Nanobody substitutions against an ester cyclase

The target, an ester cyclase: MELMQTLDDAWNAQDIDTFNSRHHEDVVVRWPGKPETHGQHNHEAEARDFFKAFPDQRLGNRPYKVLFASGDWTCSIARFTGTMTGPMTGPDGNEIPPTGKSFDVDFCTVARWVDGKIAEENLFYDLTTFMKQIGLA

The starting nanobody, numbered sequentially along its chain: QVQLVESGGGLVQAGGSLRLSCTASGRVSGILLMAWFRQAPGKEREFLATVDVRYDETYYMDSVKGRFTISRDKGKNTVYLQMDSLKPEDTAVYYCTALLFGGTIIFYWGQGTQVTVSS

Modelled complex:
């Protein structure tokens, strides 16, 4: 559970090197509403794009709403907030213009850890609510 | 299909003003946002201003806030960018974009209009 805590500390600090190092090279990341991401490098690119769009983003990990572990798995729920003040990469590489609008959703992470790194990461949040909050639906 | 036509670019002296227009035609009823971007020579494309066409809510980058104003004419499906107190650093190609949601996000871009601000 400390590994999950410090991973999200790195996310909140936008410390890409630390964040990236906590994932296996062949990590699989599953997102609502889009194809799963394969590989550490591709997941890093997603994080950089998200930080560009939402520079003030925060995950409420101290404390989490929910945090537990079972075997090699962790499950967390955190309040996730941010304001869309930068462009975001959309379909086909087009830039979505920033809207200046904020999101506030619960963000669930179910991760499998191997040798202290995430091999599999399953992410859940209400995509419809997120899109509506930031003005894109 | 949506088509965007920008106009109003040109040459202007520093301290002057220009008003850019972007007229949308075609299936415009699904547009959520219209926005202005610019690209100066040797620079990356830069967001300037956006308007949510449903609620007339606007957002500006800090670098142009107070000098540029985005507005709409609902009757003409036209978005404007009023640019005041222009500086040579504002020299760029200015692009209009429209964003629609129809099960997925769809983008349309204009061809751009040149703005040149002389010293």
């Amino acid at each position: 559970m400390e590994l999950m805590q410090t991973l999200d500390d790195a996310w909140n600090a936008q410390d890409i090197d630390t964040f990236n190092s906590r994932h296996h090279e062949d990590v699989v990341v599953r997102w609502p509403g889009k194809p799963e991401t394969h590989g550490q490098h591709n997941h890093e690119a997603e994080a950089r794009d998200f930080f560009k769009a939402f520079p003030d983003q925060r995950l409420g990990n101290r404390p989490y709403k929910v945090l537990f572990a079972s075997g090699d798995w962790t499950c967390s729920i955190a309040r996730f907030t941010g304001t869309m003040t930068g462009p975001m990469t959309g379909p086909d590489g087009n830039e979505i213009p920033p809207t200046g609008k904020s999101f506030d959703v619960d963000f669930c992470t179910v991760a499998r850890w191997v040798d202290g790194k995430i091999a599999e990461e399953n992410l859940f949040y209400d995509l419809t609510t997120f899109m509506k909050q930031i003005g894109l639906a | 299909q949506v088509q965007l036509v920008e106009s109003g670019g040109g040459l202007v002296q520093a301290g002057g003003s220009l008003r850019l227009s972007c007229t949308a035609s075609g299936r415009v009823s699904g547009i959520l946002l219209m926005a202005w971007f610019r690209q100066a020579p040797g620079k990356e494309r830069e967001f300037l201003a956006t308007v949510d066409v449903r609620y007339d809510e606007t957002y500006y980058m800090d670098s142009v806030k107070g000098r540029f104003t985005i507005s709409r004419d609902k009757g003409k499906n036209t978005v404007y960018l009023q640019m005041d107190s222009l500086k040579p650093e504002d020299t760029a190609v200015y692009y209009c974009t429209a964003l629609l949601f129809g099960g997925t996000i769809i983008f349309y871009w204009g061809q751009g209009t040149q703005v040149t601000v002389s010293s």

All structures and binding effects here are model predictions, not experimental findings.

Trial 1. Is the binder pair L32->I and L99->V predicted to be deleterious to binding? Result: No, it is predicted to be advantageous, and becomes the baseline. In CDR1, I32 keeps the leucine's contact with target L136. In CDR3, the shorter V99 leaves target I96 and L136 for target P97. Compact, branched side chains may fit this nonpolar surface better, though neither substitution is tested alone.

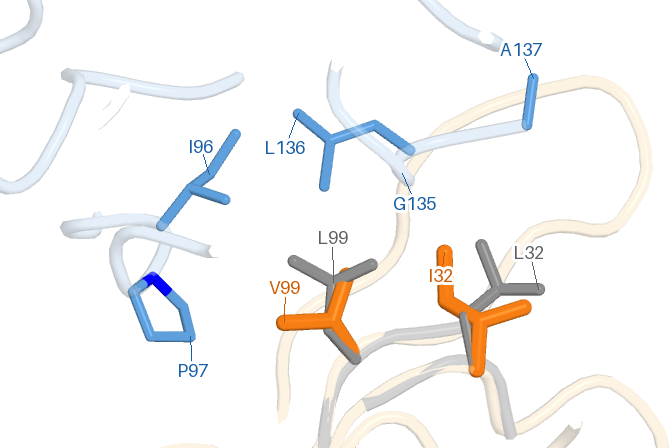
L32->I and L99->V near target I96, P97 and L136, with old side chains gray, new ones orange and target residues blue. Each close-up shows one of several predicted models, with close polar atoms joined by dashes; the text goes by what most predictions agree on, which may be fewer bonds.

Trial 2. How would binding shift if the binder took on S29->F and T104->E? Result: It would probably not shift, so the baseline stays. Neither position 29 in CDR1 nor position 104 in CDR3 touches the target steadily, before or after. The added ring and negative charge apparently have nothing to engage.

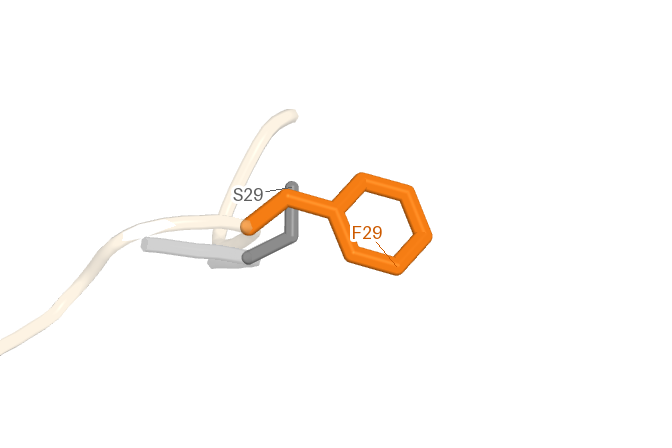
S29->F, with no target residue close enough to be drawn.

Trial 3. What is the expected effect of D52->F and G103->R on binding? Result: They are expected to diminish it and are dropped. In CDR2, D52 forms a salt bridge with target K101, whereas F52 rests against target T99, K101 and G135. Binder R54 loses its hydrogen bonds to the target backbone at G135 and A137, and binder L33 leaves target T99. The ring seems a poor trade for those interactions. Position 103 in CDR3 has no steady contact either way.

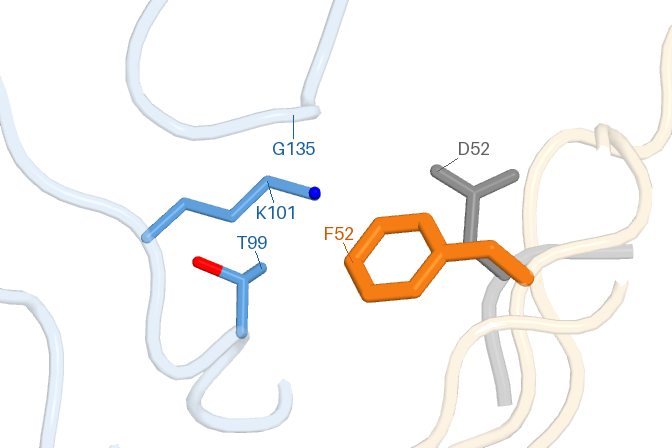
D52->F beside target T99, K101 and G135.

Trial 4. Are L33->I and R54->Y predicted to harm binding? Result: Yes, severely, and the baseline is kept. L33 in CDR1 normally lies against target T99, while R54 in CDR2 bonds to the target backbone at G135 and A137. Tyrosine cannot reproduce arginine's array of hydrogen-bond donors, and isoleucine branches closer to the main chain than leucine. Either could matter, but the variant has no reliable placement to inspect.

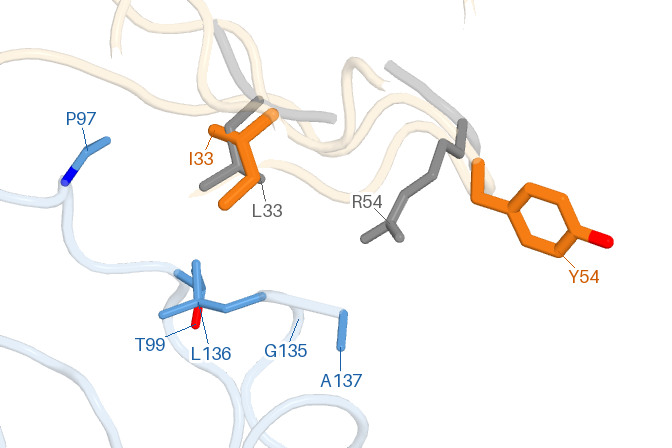
L33->I and R54->Y with target P97, T99 and G135 to A137.

Trial 5. How would binding respond to A35->H and R54->K? Result: It would likely weaken greatly, so neither is retained. The model no longer settles on a bound arrangement. A35, at the end of CDR1, sits against target P97, where histidine may be too bulky. Lysine preserves the charge at binder position 54 but lacks the flat guanidinium group that suits bonding to backbone carbonyls.

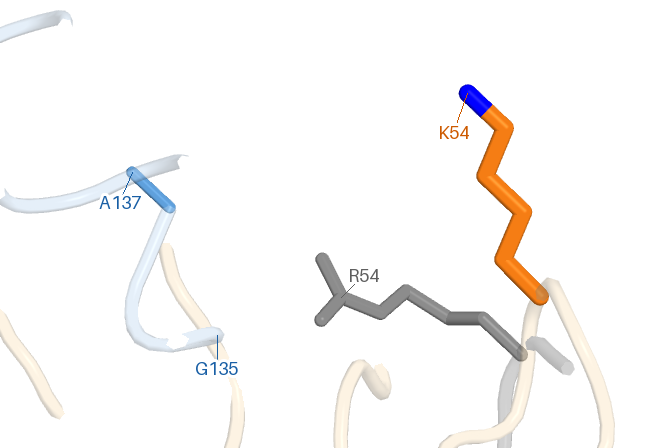
R54->K near target G135 and A137.

Trial 6. In brief, what should I105->V and F107->H do to binding? Result: They are expected to have no clear effect and are not kept. In CDR3, I105 touches target M131 and L136, while V105 meets target I96 instead. F107 leans on target N94, while H107 touches target D92 and N94 to I96, hydrogen bonding to D92 and the E95 backbone. The polar gains may be offset by lost nonpolar contact, or by the cost of shedding water.

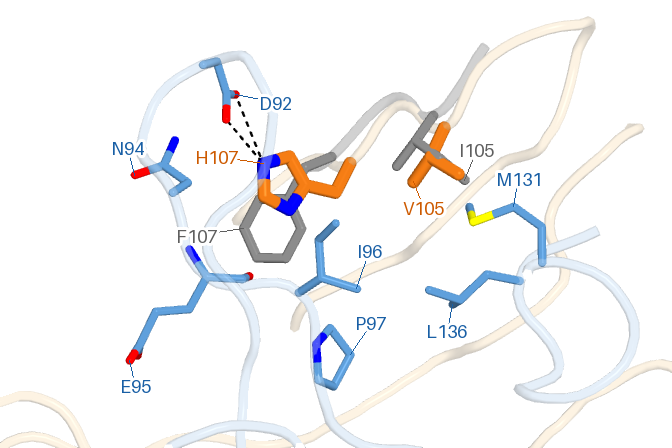
F107->H and I105->V among target D92, N94 to P97, M131 and L136.

Trial 7. Is combining E57->L with I105->P predicted to be deleterious? Result: Yes, strongly so in the model, and the baseline stands. No dependable complex emerges. Leucine cannot form the salt bridge from E57 in CDR2 to target K101. Proline restricts the CDR3 backbone where I105 meets target M131 and L136. Lost charge pairing, a distorted loop or both could be responsible.

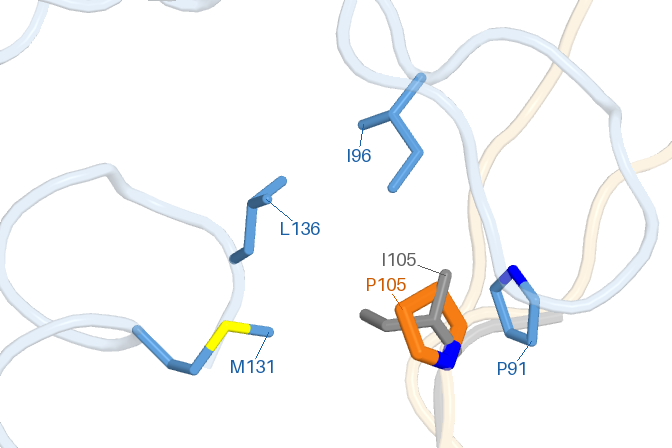
I105->P near target P91, I96, M131 and L136.

Trial 8. Which way would binding move with L33->D and A35->G? Result: It would likely weaken sharply, and the pair is discarded. These CDR1 positions touch target T99 and P97, respectively, in the baseline, but the variant cannot be positioned with confidence. Aspartate puts a charge where a hydrocarbon sat, and glycine removes the methyl group facing the proline. Both plausibly erode a close nonpolar fit.

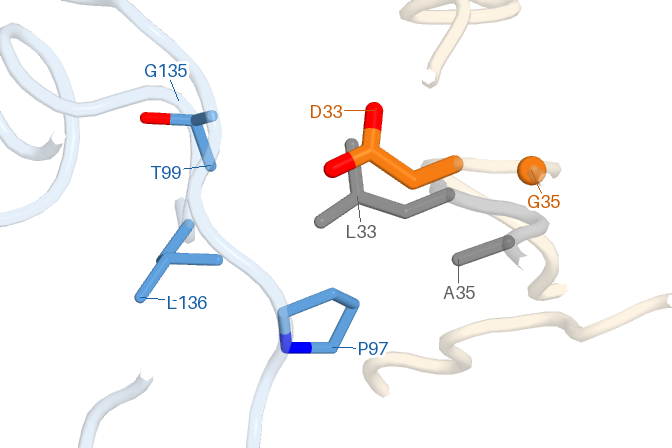
L33->D and A35->G near target P97, T99, G135 and L136.

Trial 9. What effect on binding is expected from Y59->H and I105->L? Result: Essentially none is expected, and the baseline is unchanged. In CDR2, H59 covers the same target residues as the tyrosine: T85, P98, T99 and G100. This suggests that another flat ring can serve there. In CDR3, L105 keeps target M131 but gives up target L136, with no evident net cost.

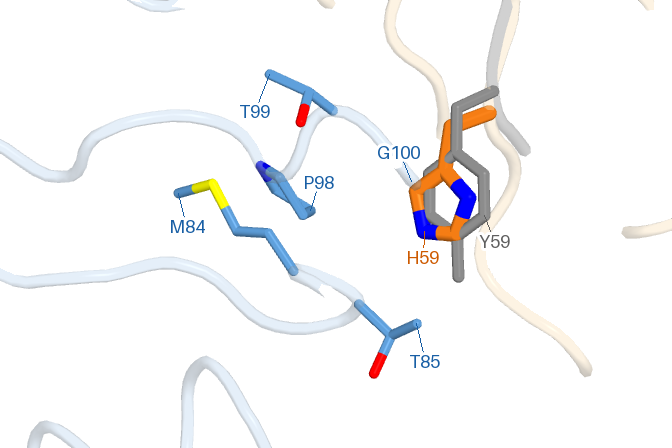
Y59->H against target M84, T85 and P98 to G100.

Trial 10. Are D52->L and Y59->V predicted to impair binding? Result: Yes, the prediction is weaker binding, so they are set aside. L52 touches target T99 and K101 but forms no salt bridge, and V59 reaches only target P98 and T99. Binder R54 again loses its backbone bonds, and binder L33 moves from target T99 to P97. A new contact between binder Y55 and target K101 apparently cannot compensate for the disturbed CDR2.

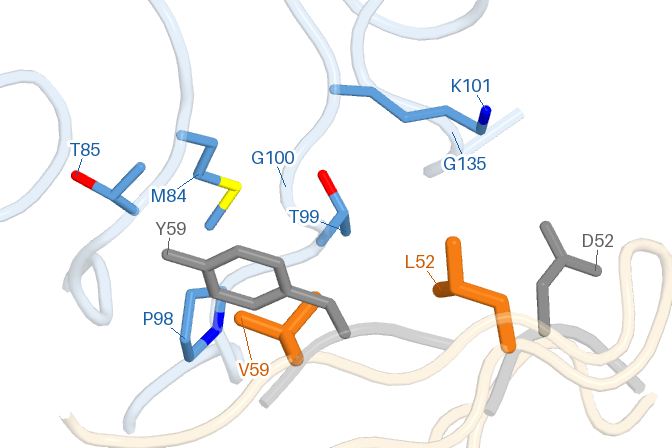
Y59->V and D52->L near target T85, P98 to K101 and G135.

Trial 11. How would binding change if the binder took on I32->S and R54->M? Result: It would probably weaken a great deal, and neither is adopted. The docking becomes uncertain. Serine offers little of the nonpolar surface that I32 presents to target L136, and methionine cannot donate the hydrogen bonds that R54 makes to target G135 and A137. Both substitutions thus seem to loosen the hold on the target's C-terminal end.

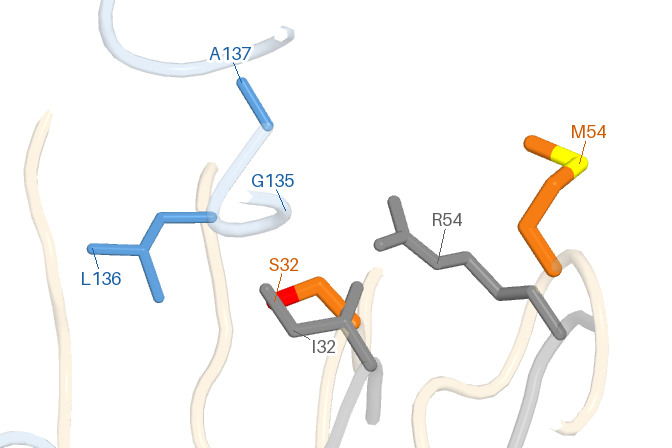
I32->S and R54->M beside target G135, L136 and A137.

Trial 12. In short, what is the expected effect of E57->M and T97->Y? Result: They are expected to diminish binding greatly and are not carried forward. Methionine removes the charge that pairs binder position 57 with target K101. Binder T97, at the base of CDR3, only grazes target P97, yet may lack room for tyrosine. Without a trustworthy complex, both explanations remain inferences.

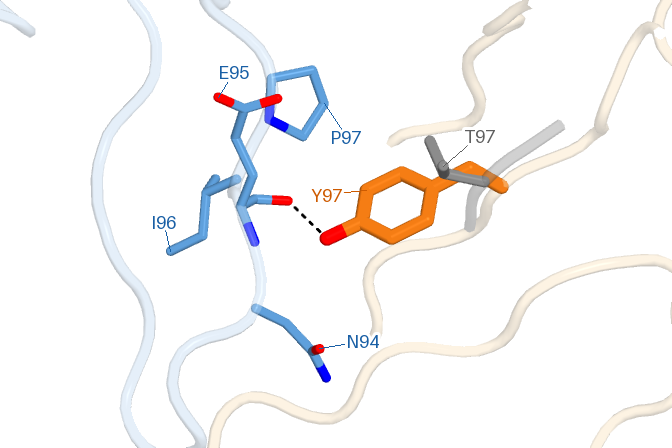
T97->Y near target N94 to P97.

Trial 13. Is the pair Y59->N and F107->Y predicted to be deleterious? Result: Yes, markedly, so the baseline holds. No convincing binding mode is found. Asparagine removes the ring that lies across target T85 and P98 to G100, a feature histidine preserves. Tyrosine lengthens binder residue 107 by a hydroxyl near target N94, which might cause crowding.

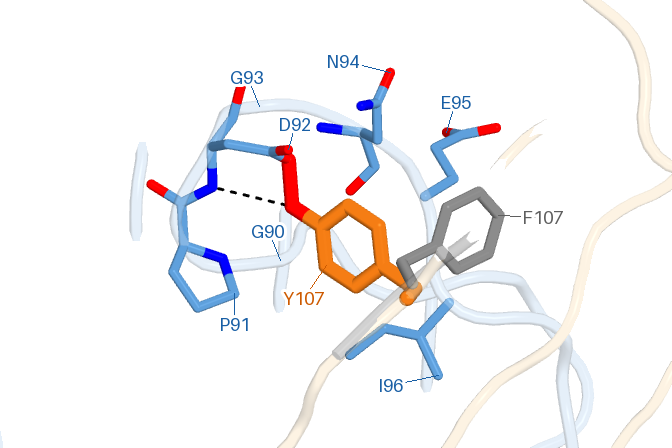
F107->Y beside target G90 to I96.

Trial 14. How would binding shift with T104->E and F107->S? Result: It would probably strengthen, and this variant becomes the baseline. E104 still has no steady contact, and S107 merely brushes target D92 and N94 to I96. Binder I105 gains target I96 and framework W109 gains target E95, although binder D52 loses its salt bridge to target K101. Removing the ring may let neighboring residues settle closer. The neutral pair in trial 2, which includes T104->E, points toward the serine without isolating it.

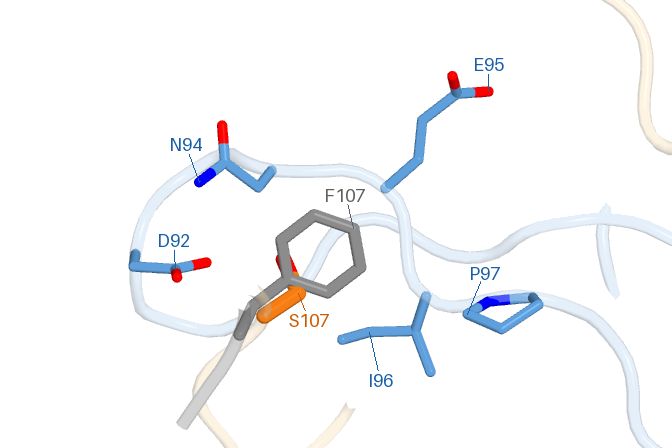
F107->S near target D92 and N94 to P97.

Trial 15. What are D52->Y and F101->Y expected to do to binding? Result: They are expected to diminish it and are left out. D52 now only skims target K101 and G135, while Y52 presses against them and target T99. Binder R54 loses its backbone bonds and binder L33 leaves target T99, which may outweigh new contacts from binder L33 and T97 to target P97. In CDR3, either ring at position 101 touches target A137.

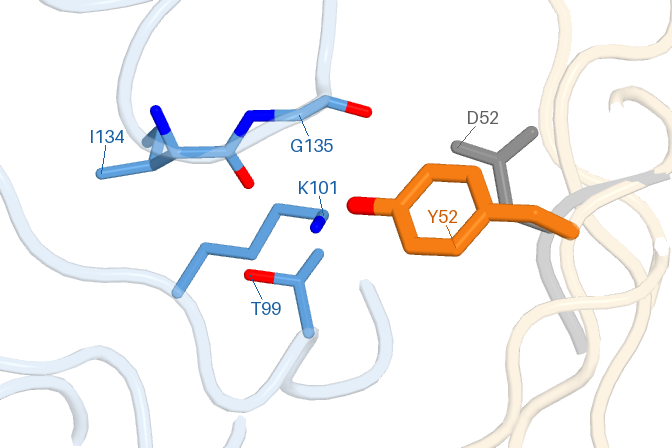
D52->Y with target T99, K101, I134 and G135.

Trial 16. Are V99->R and S107->N predicted to hurt binding? Result: Yes, badly, and the baseline remains. The model cannot seat this variant reliably. Arginine brings a long, charged side chain where V99 meets nonpolar target P97, making it the likelier cause. Asparagine modestly enlarges binder residue 107, which lightly touches target D92 and N94 to I96, and its share is unknown.

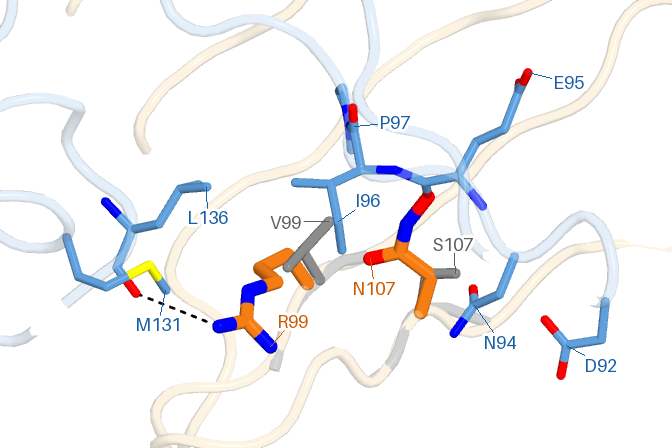
S107->N and V99->R near target D92, N94 to P97, M131 and L136.

Trial 17. How would binding respond to Y55->D and I105->L? Result: It would probably stay about the same, so neither is taken up. In CDR2, Y55 has no steady contact, but D55 forms a salt bridge with target K101, and binder D52 regains its own. L105 keeps target M131 and L136 but loses target I96. Extra acids may add little around a lysine already paired with binder E57, or the CDR3 loss may cancel their benefit.

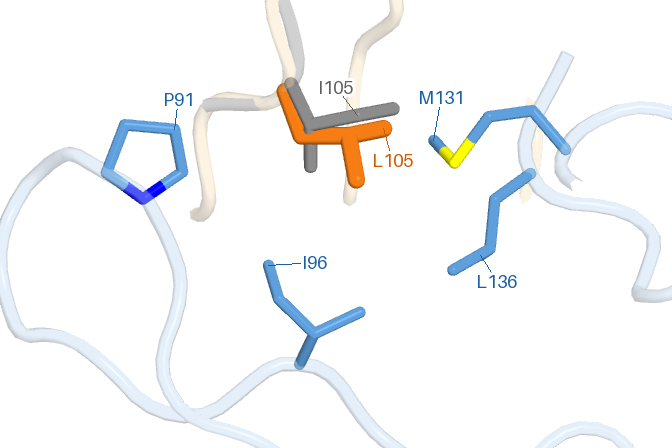
I105->L among target P91, I96, M131 and L136.

Trial 18. What is the expected effect of D52->F and I106->K? Result: No clear effect is expected, and the baseline is retained. F52 replaces glancing contacts with firmer ones to target T99, K101 and G135. Binder R54 loses its backbone bonds, binder L33 shifts from target T99 to P97, and binder S107 gains a backbone hydrogen bond to target N94. Position 106 in CDR3 hardly reaches target D92 either way. Unlike in trial 3, D52 has no salt bridge to lose, which may explain the milder outcome, though the partner substitution also differs.

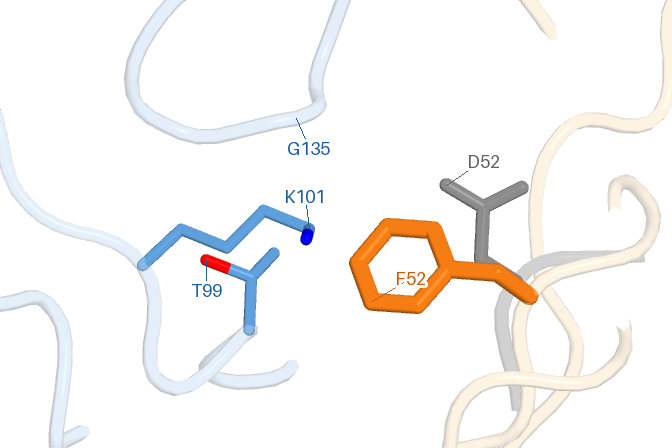
D52->F alongside target T99, K101 and G135.

The best design carries L32->I, L99->V, T104->E and F107->S, and is predicted to bind far better than the starting nanobody, with a confidently modelled interface.

Its sequence: QVQLVESGGGLVQAGGSLRLSCTASGRVSGIILMAWFRQAPGKEREFLATVDVRYDETYYMDSVKGRFTISRDKGKNTVYLQMDSLKPEDTAVYYCTAVLFGGEIISYWGQGTQVTVSS

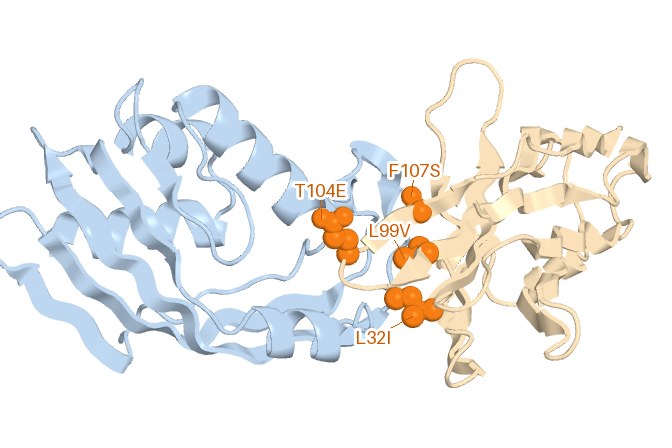
The whole final complex, with the target pale blue, the binder pale orange and side chains that differ from the start as orange spheres.

The predictions favor a close, largely nonpolar fit along target I96 to G100. Binder A35, V99 and framework F37 and F47 surround target P97, while binder L33 meets target T99. A flat ring at binder position 59, tyrosine or histidine, covers target T85 and P98 to G100. Medium aliphatic side chains suit binder positions 32 and 105, near target L136 and M131. Serine is favored at binder position 107, with framework W109 against target E95.

The favored polar anchors are binder R54, bonding to the target backbone at G135 and A137, and binder E57, pairing with target K101. Every variant replacing either is predicted to bind far worse, though each carries another substitution. Binder position 52 is best kept as aspartate, since larger residues there consistently accompany loss of the R54 bonds and never a predicted gain. With the same caution about paired substitutions, the predictions argue against charge at binder positions 33 and 99, bulk at 35 and 97, loss of the ring at 59, and proline at 105.